Designing a minibinder against a thioredoxin-like fold protein

Our target was a thioredoxin-like fold domain-containing protein from leotiomyceta.

The target sequence: MPSNKDRLYVALYARGGSAKMAGKEDTYQWAFLVGPKSDKNEGRGARYHARNHATAEADSVWAFEEVRTSLMPTQMILVRVLIAKIENTDKLAQLLRQVPVKQGQQDWNCVSWVKEALSQLEMSADILGTGVVQWEAVRNAAMSYCQKKRDQRRFDSAAKYDITRVPTFDLIQGKETIE

The starting minibinder: DDEDALKEIIETAEYIANGEMKDPKLIKLFKKRIVLFLKKNPKVAELYRKAYEEYKKEGAIKALVDYLKEVLKEVE

The two are predicted to dock like this:
Amino acid sequence: MPSNKDRLYVALYARGGSAKMAGKEDTYQWAFLVGPKSDKNEGRGARYHARNHATAEADSVWAFEEVRTSLMPTQMILVRVLIAKIENTDKLAQLLRQVPVKQGQQDWNCVSWVKEALSQLEMSADILGTGVVQWEAVRNAAMSYCQKKRDQRRFDSAAKYDITRVPTFDLIQGKETIE
Amino acid sequence: DDEDALKEIIETAEYIANGEMKDPKLIKLFKKRIVLFLKKNPKVAELYRKAYEEYKKEGAIKALVDYLKEVLKEVE
């Protein structure tokens, strides 16, 4: 049966600060995207992430954000990795809203949030269908794919790539679906 | 919706204008993405122009006002 179910993606966004993690995962900002399997970056989806804000009272405050977003990139997205089919989008959103967002912890960041969310998804039932949610597998795929695209100069504006399409690797099938 | 799209574009512009993104190749890429999106979405482009005029009137940081202006020049 052709699946019109939404897909869960891990997306990496450009970031200006220096990486502090041993594995350098925080070279990027990490988020989940929910949207169709379509091999086009068209339409709308949802983004889930822990975002850092500075306020008048504090230099660093973390907040969960759930944002309806265009799939045509207007943010600093670099790549996305399809990791799972979604069986229950509402339960997925509910789980993600409940993943702890920690404050005042020196080594906690957006990557920490994604890692914890994947751990909770791995232990859940009836939220995801076919997928890969083990942190090391997702982390290795995302980091290596983004590095491959950087090595190919995919993000150089002088390159001949379509800049309105976000490079996409399908981790379930083990292949790139958008160059 | 159009206002959500504008928010995302302005957030990207602010990140770049504040000097948080330093890679000139990425800055150029993100600018091109914004220009193409605004060309395809005239209602959002109209909201963008209004936001630029508001920031300019309010005396916002020069780097931000200049960035918004550069994008508008390429869209129009």

All structures and binding effects here are model predictions, and experiments might show something different.

We began with M21F+R33M. The binder's loop residue M21 lay against target A14 and R15, while R33, in helix 2, touched target P73 and hydrogen-bonded to the backbone of I77 and I163. Upon these mutations, the complex was predicted to form far less readily. F21 added contact with target M76, and M33 rested on P73 and I163. Methionine cannot replace arginine's hydrogen bonds, which may explain the loss. The starting design remained our parent sequence, the best so far.

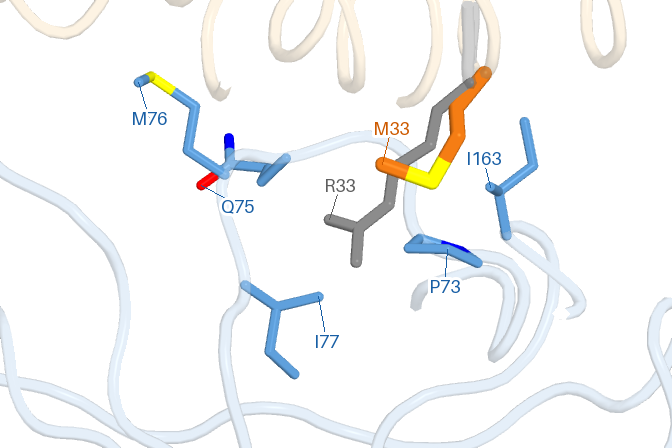
R33M near target P73, I77 and I163, with the old side chain gray, the new one orange and target residues blue. Throughout, dashed lines are the polar contacts of just the one model drawn; only those that persist from model to model count as bonds in the text.

The next step was D4W+I9V+E11D+F37Y. In helix 1, D4 grazed target R68, I9 touched T74, and E11 bonded to R51 and Q75. In helix 2, F37 lay on target M72 and T74. The bottom line was essentially unaffected predicted binding, so the parent sequence stayed. W4 reached target V67 and D11 kept the R51 salt bridge, but V9 and Y37 lost T74. Small gains and losses may have cancelled.

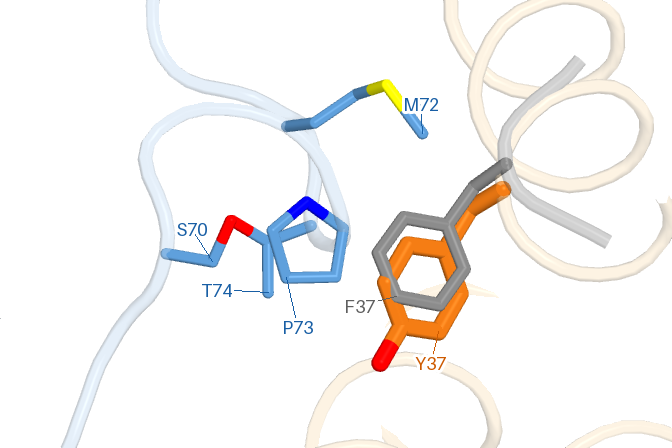
F37Y beside target S70, M72, P73 and T74.

Then came E20Y+M21F, in the loop where E20 skimmed target G16 and M21 met A14 and R15. The computed binding call was about unchanged, and neither mutation was kept. Y20 settled on target G16 and F21 again reached M76, while binder Y15 lost its hydrogen bond to G16. With M21F tolerated here, R33M became the likelier cause of the first step's loss.

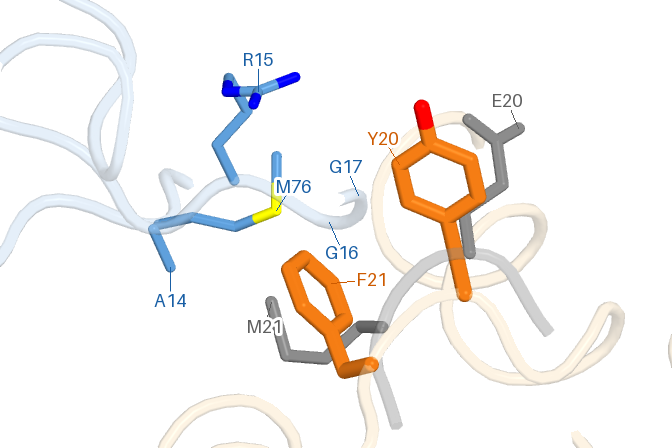
E20Y+M21F with target A14, R15, G16 and M76.

In T12A+E20D+L26I+K28G, helix 1 gave up T12, which hydrogen-bonded to the target's T74 backbone and touched M76. L26, in helix 2, rested on target F155, while E20 and K28 only brushed G16 and S157. Versus the parent sequence, this variant was predicted to be the weaker binder. I26 retained target F155, but A12 could not make threonine's hydrogen bond. That loss, or a flexible glycine within helix 2, could have been responsible.

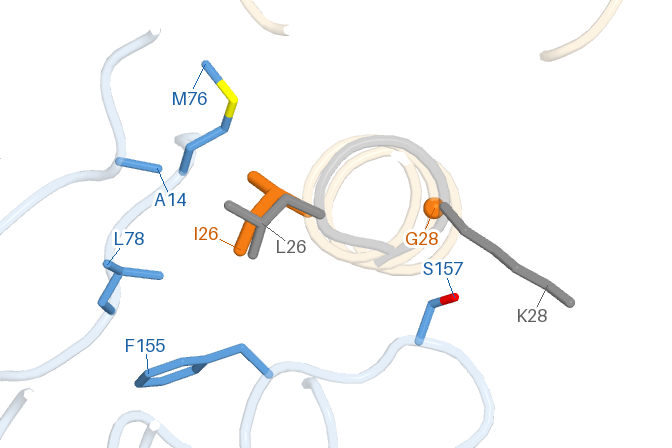
L26I+K28G with target M76, F155 and S157.

D4Q+E11V replaced D4, at the fringe of target R68, and E11, the partner of target R51 and Q75. If these mutations went ahead, the parent sequence was expected to be roughly matched as a binder, and it was retained. Q4 remained peripheral and V11 made no lasting contact, suggesting that the salt bridge at position 11 was dispensable.

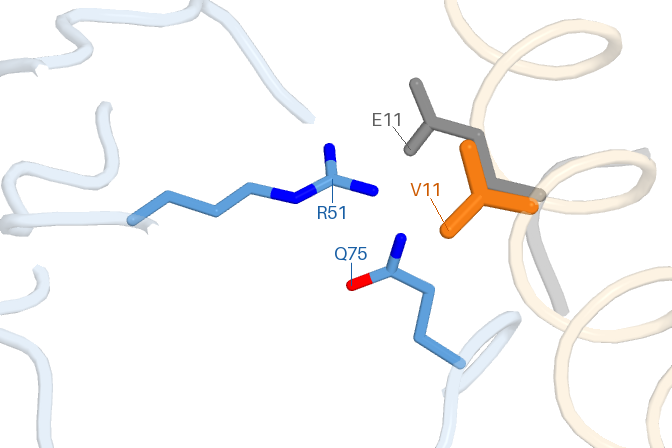
E11V opposite target R51 and Q75.

K25V+F37Y changed helix 2. K25 touched target D156 but sat near the positive R153, and F37 lay on target M72 and T74. Upon this change, the modelled complex formed more readily, and the variant became the parent sequence. V25 kept target D156 without the like-charge pairing, and Y37 added S70 to its neighbours. Less repulsion or broader packing could have helped, though neither mutation was tested alone.

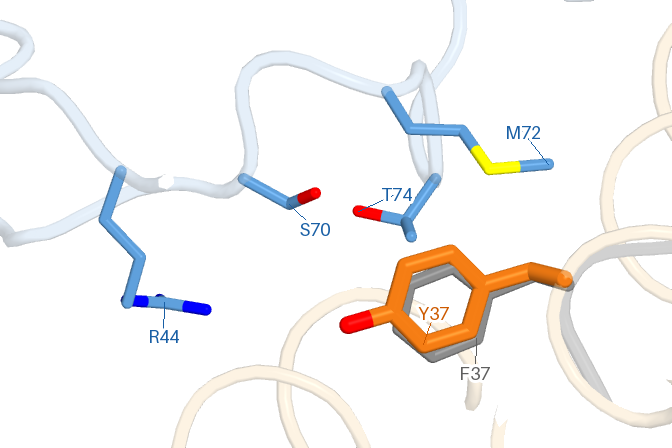
F37Y among target R44, S70, M72 and T74.

On that background came A5K+E8Q, in helix 1. A5 hardly reached target R44, whereas E8 formed a salt bridge with target R47 and hydrogen bonds with T69 and T74. The bottom line was poorer predicted binding. Q8 merely leaned on target Q75, and K5 found little to hold. Removing an acid and adding a base probably suited this arginine-rich patch badly.

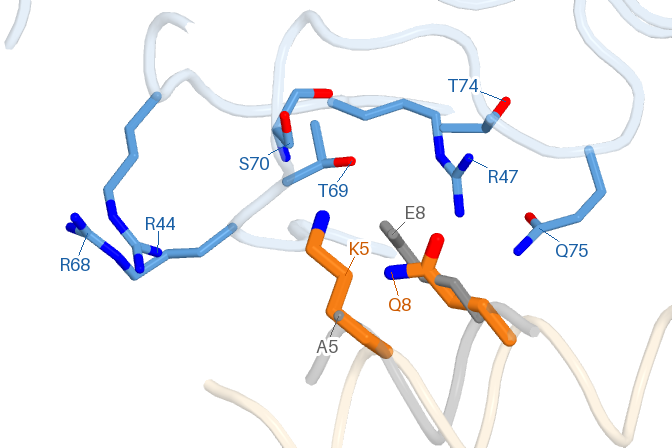
A5K+E8Q near target R44, R47, T69 and T74.

With K32Y+R33V, we returned to helix 2, where K32 hydrogen-bonded to the target backbone at S157, and R33 did so at I77 and I163. Here the computed call was greatly weakened binding relative to the parent sequence. Y32 touched target A158 and I163, and V33 touched P73 and I163, but the backbone bonds were gone. As with methionine earlier, nonpolar contact at position 33 seemed a poor substitute.

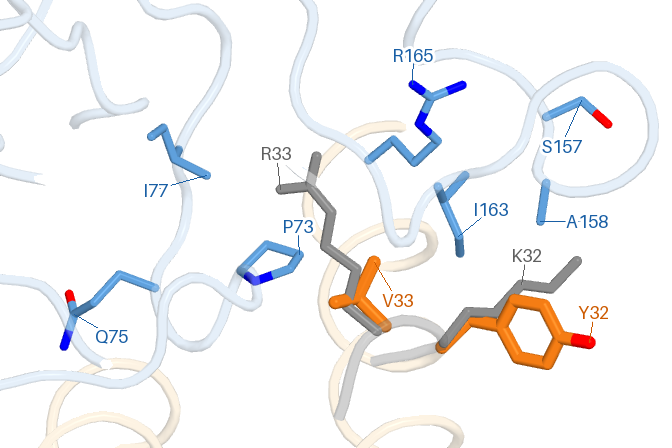
K32Y+R33V with target P73, I77, S157 and I163.

I9Y+E11L altered the helix 1 residues that met target T74 and, in E11's case, R51 and Q75. Against the parent sequence, this was predicted to be a much weaker binder. Y9 still touched target T74 and L11 scarcely reached R51, while binder T12 lost its backbone hydrogen bond. Since valine had been tolerated at position 11, the bulky tyrosine was the stronger suspect, perhaps shifting the helix.

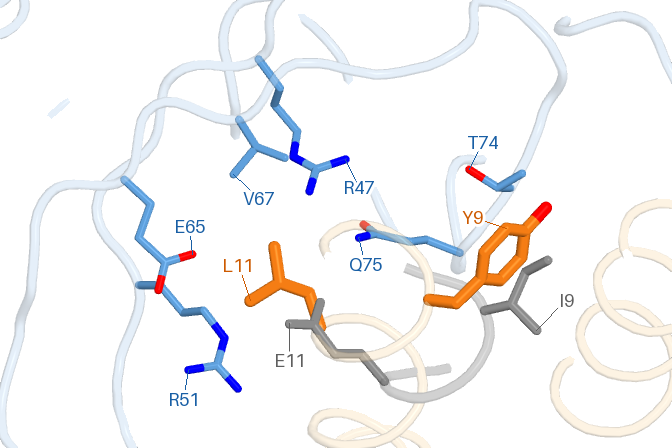
I9Y+E11L near target R51, T74 and Q75.

Next was E20S+F30N. The loop's E20 lay just within reach of target G16, and F30, in helix 2, sat against target A14 and M76. Were these mutations adopted, the parent sequence was expected to be by far the better binder. S20 stayed marginal, and N30 kept target M76 but lost A14. A small polar amide probably filled this hydrophobic spot poorly.

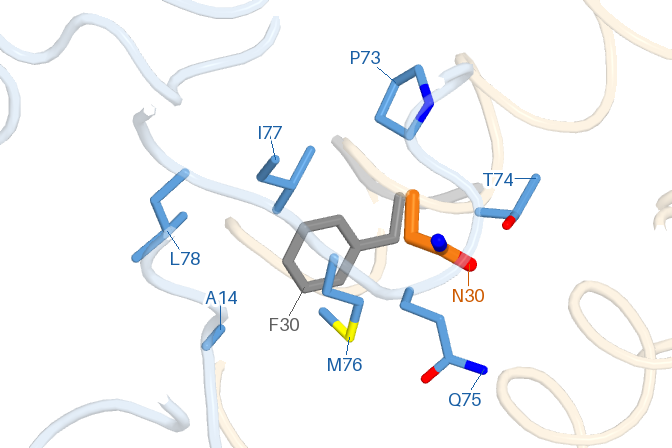
F30N among target A14, M76, I77 and L78.

D1E+F30L changed that same phenylalanine on target A14 and M76, along with the binder's first residue, which grazed target R44. Upon these mutations, the complex was predicted to form much less readily. E1 remained peripheral, while L30 also lost target A14. Hydrophobicity alone thus seemed insufficient, and the ring's size and shape probably mattered.

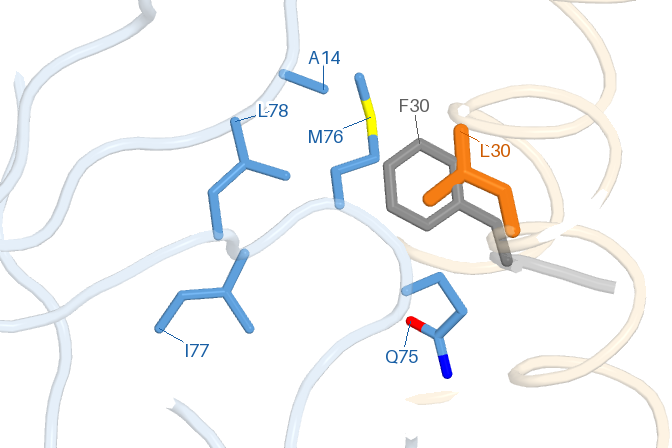
F30L beside target A14, M76 and L78.

A5L+E11V+L26I+L29I spanned both contacting helices. A5 lay near target R44, E11 paired with R51, and both leucines touched target F155, with L29 also meeting S157 and I163. The bottom line was far poorer modelled binding. Neither isoleucine reached target F155, and as L5 moved against R44, T69 and S70, binder E8 lost its hydrogen bonds. Either disruption could have been costly.

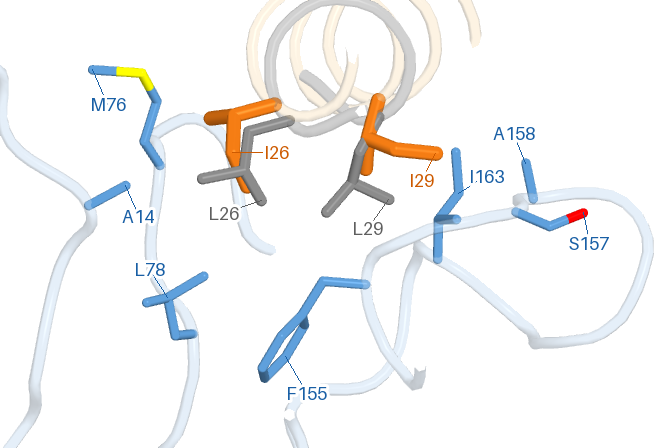
L26I+L29I with target M76, F155, S157 and I163.

In D4E+I10M+E20K+V75A, the old residues did little at the interface. D4 brushed target R68 and E20 brushed G16, while binder I10 in helix 1 and V75 in helix 4 had no stable target contact. The computed call was improved binding, making this the new parent sequence. E4 formed salt bridges with target R44 and R68. Binder E8 switched from target R47 to R44, and both E8 and Y37 gained hydrogen bonds to target S70. M10, K20 and A75 added no contacts, so glutamate's longer reach was a plausible explanation, although D4E was never isolated.

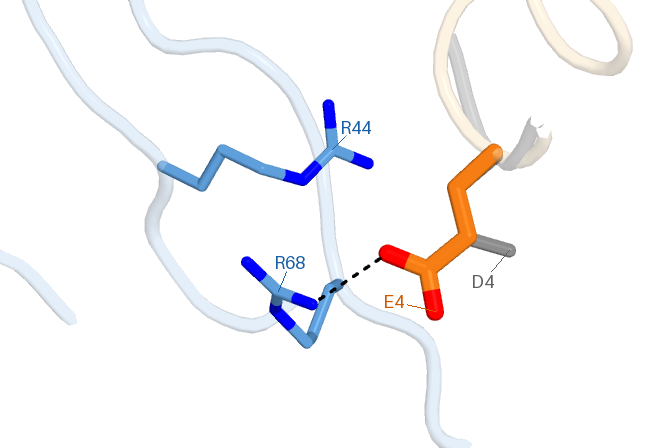
D4E with target R44 and R68.

L26V+L36K replaced helix 2 leucines, the first resting on target F155 and the second on I163 and T164. Versus the new parent sequence, the variant was predicted to bind far more weakly. V26 lost target F155, K36 put a charge beside the hydrophobic target I163, and binder E4 lost its salt bridges. Both sites may favor leucine, but their effects could not be separated.

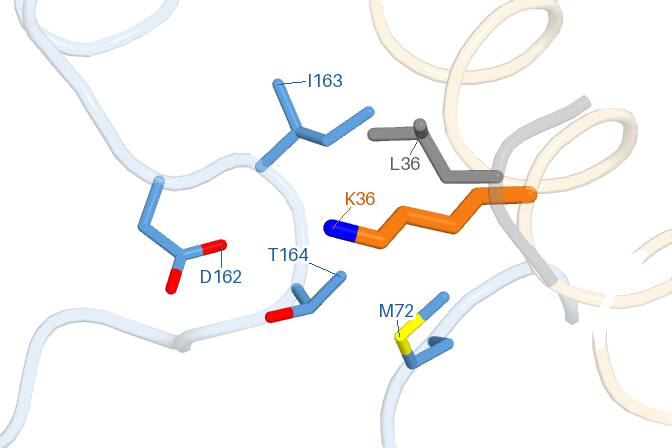
L36K near target M72, D162, I163 and T164.

E8N+I9Q took us back to helix 1, where E8 bonded to target R44, T69, S70 and T74, and I9 lay against T74. If this change went ahead, the parent sequence was expected to remain much the better binder. N8 held only target Q75, Q9 hardly met T74, and binder E4's salt bridges vanished. As with glutamine earlier, a neutral amide at position 8 apparently could not sustain the polar network, though I9Q may have contributed.

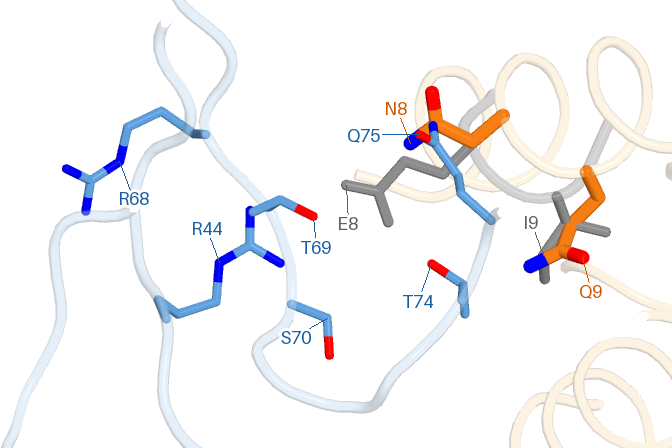
E8N+I9Q with target R44, T69, S70, T74 and Q75.

The best design overall therefore carried K25V+F37Y and D4E+I10M+E20K+V75A. It was predicted to bind far better than the start, with a confidently modelled interface.

Its sequence: DDEEALKEIMETAEYIANGKMKDPVLIKLFKKRIVLYLKKNPKVAELYRKAYEEYKKEGAIKALVDYLKEVLKEAE

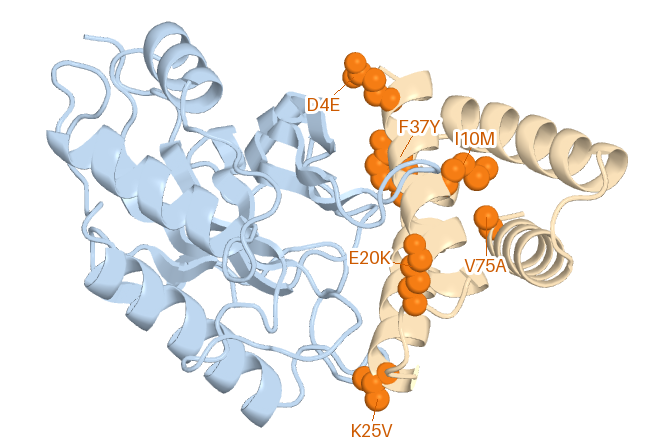
The final complex, with the target pale blue, the binder pale orange and side chains that differ from the start as orange spheres.

So what did this target want from a binder? Mutations always came in groups, so the preferences at single positions are inferences. On helix 1, the predictions favored glutamates at 4 and 8, facing the target's R44, R68 and nearby hydroxyl groups. They also favored a modest aliphatic residue at 9 and a threonine at 12 to bond with the target backbone. Binder positions 11, 20 and 21 appeared more forgiving.

On helix 2, the predictions favored phenylalanine at 30 against target A14 and M76, leucines at 26, 29 and 36 along target F155 and I163, and lysine at 32 and arginine at 33 to reach the target backbone. An uncharged valine at 25 together with tyrosine at 37 completed that face. The changes to avoid, by these predictions, were neutralizing binder E8, putting a bulky or polar residue at 9, removing the ring at 30, trading the leucines for beta-branched or charged residues, and exchanging R33's hydrogen bonds for nonpolar contact.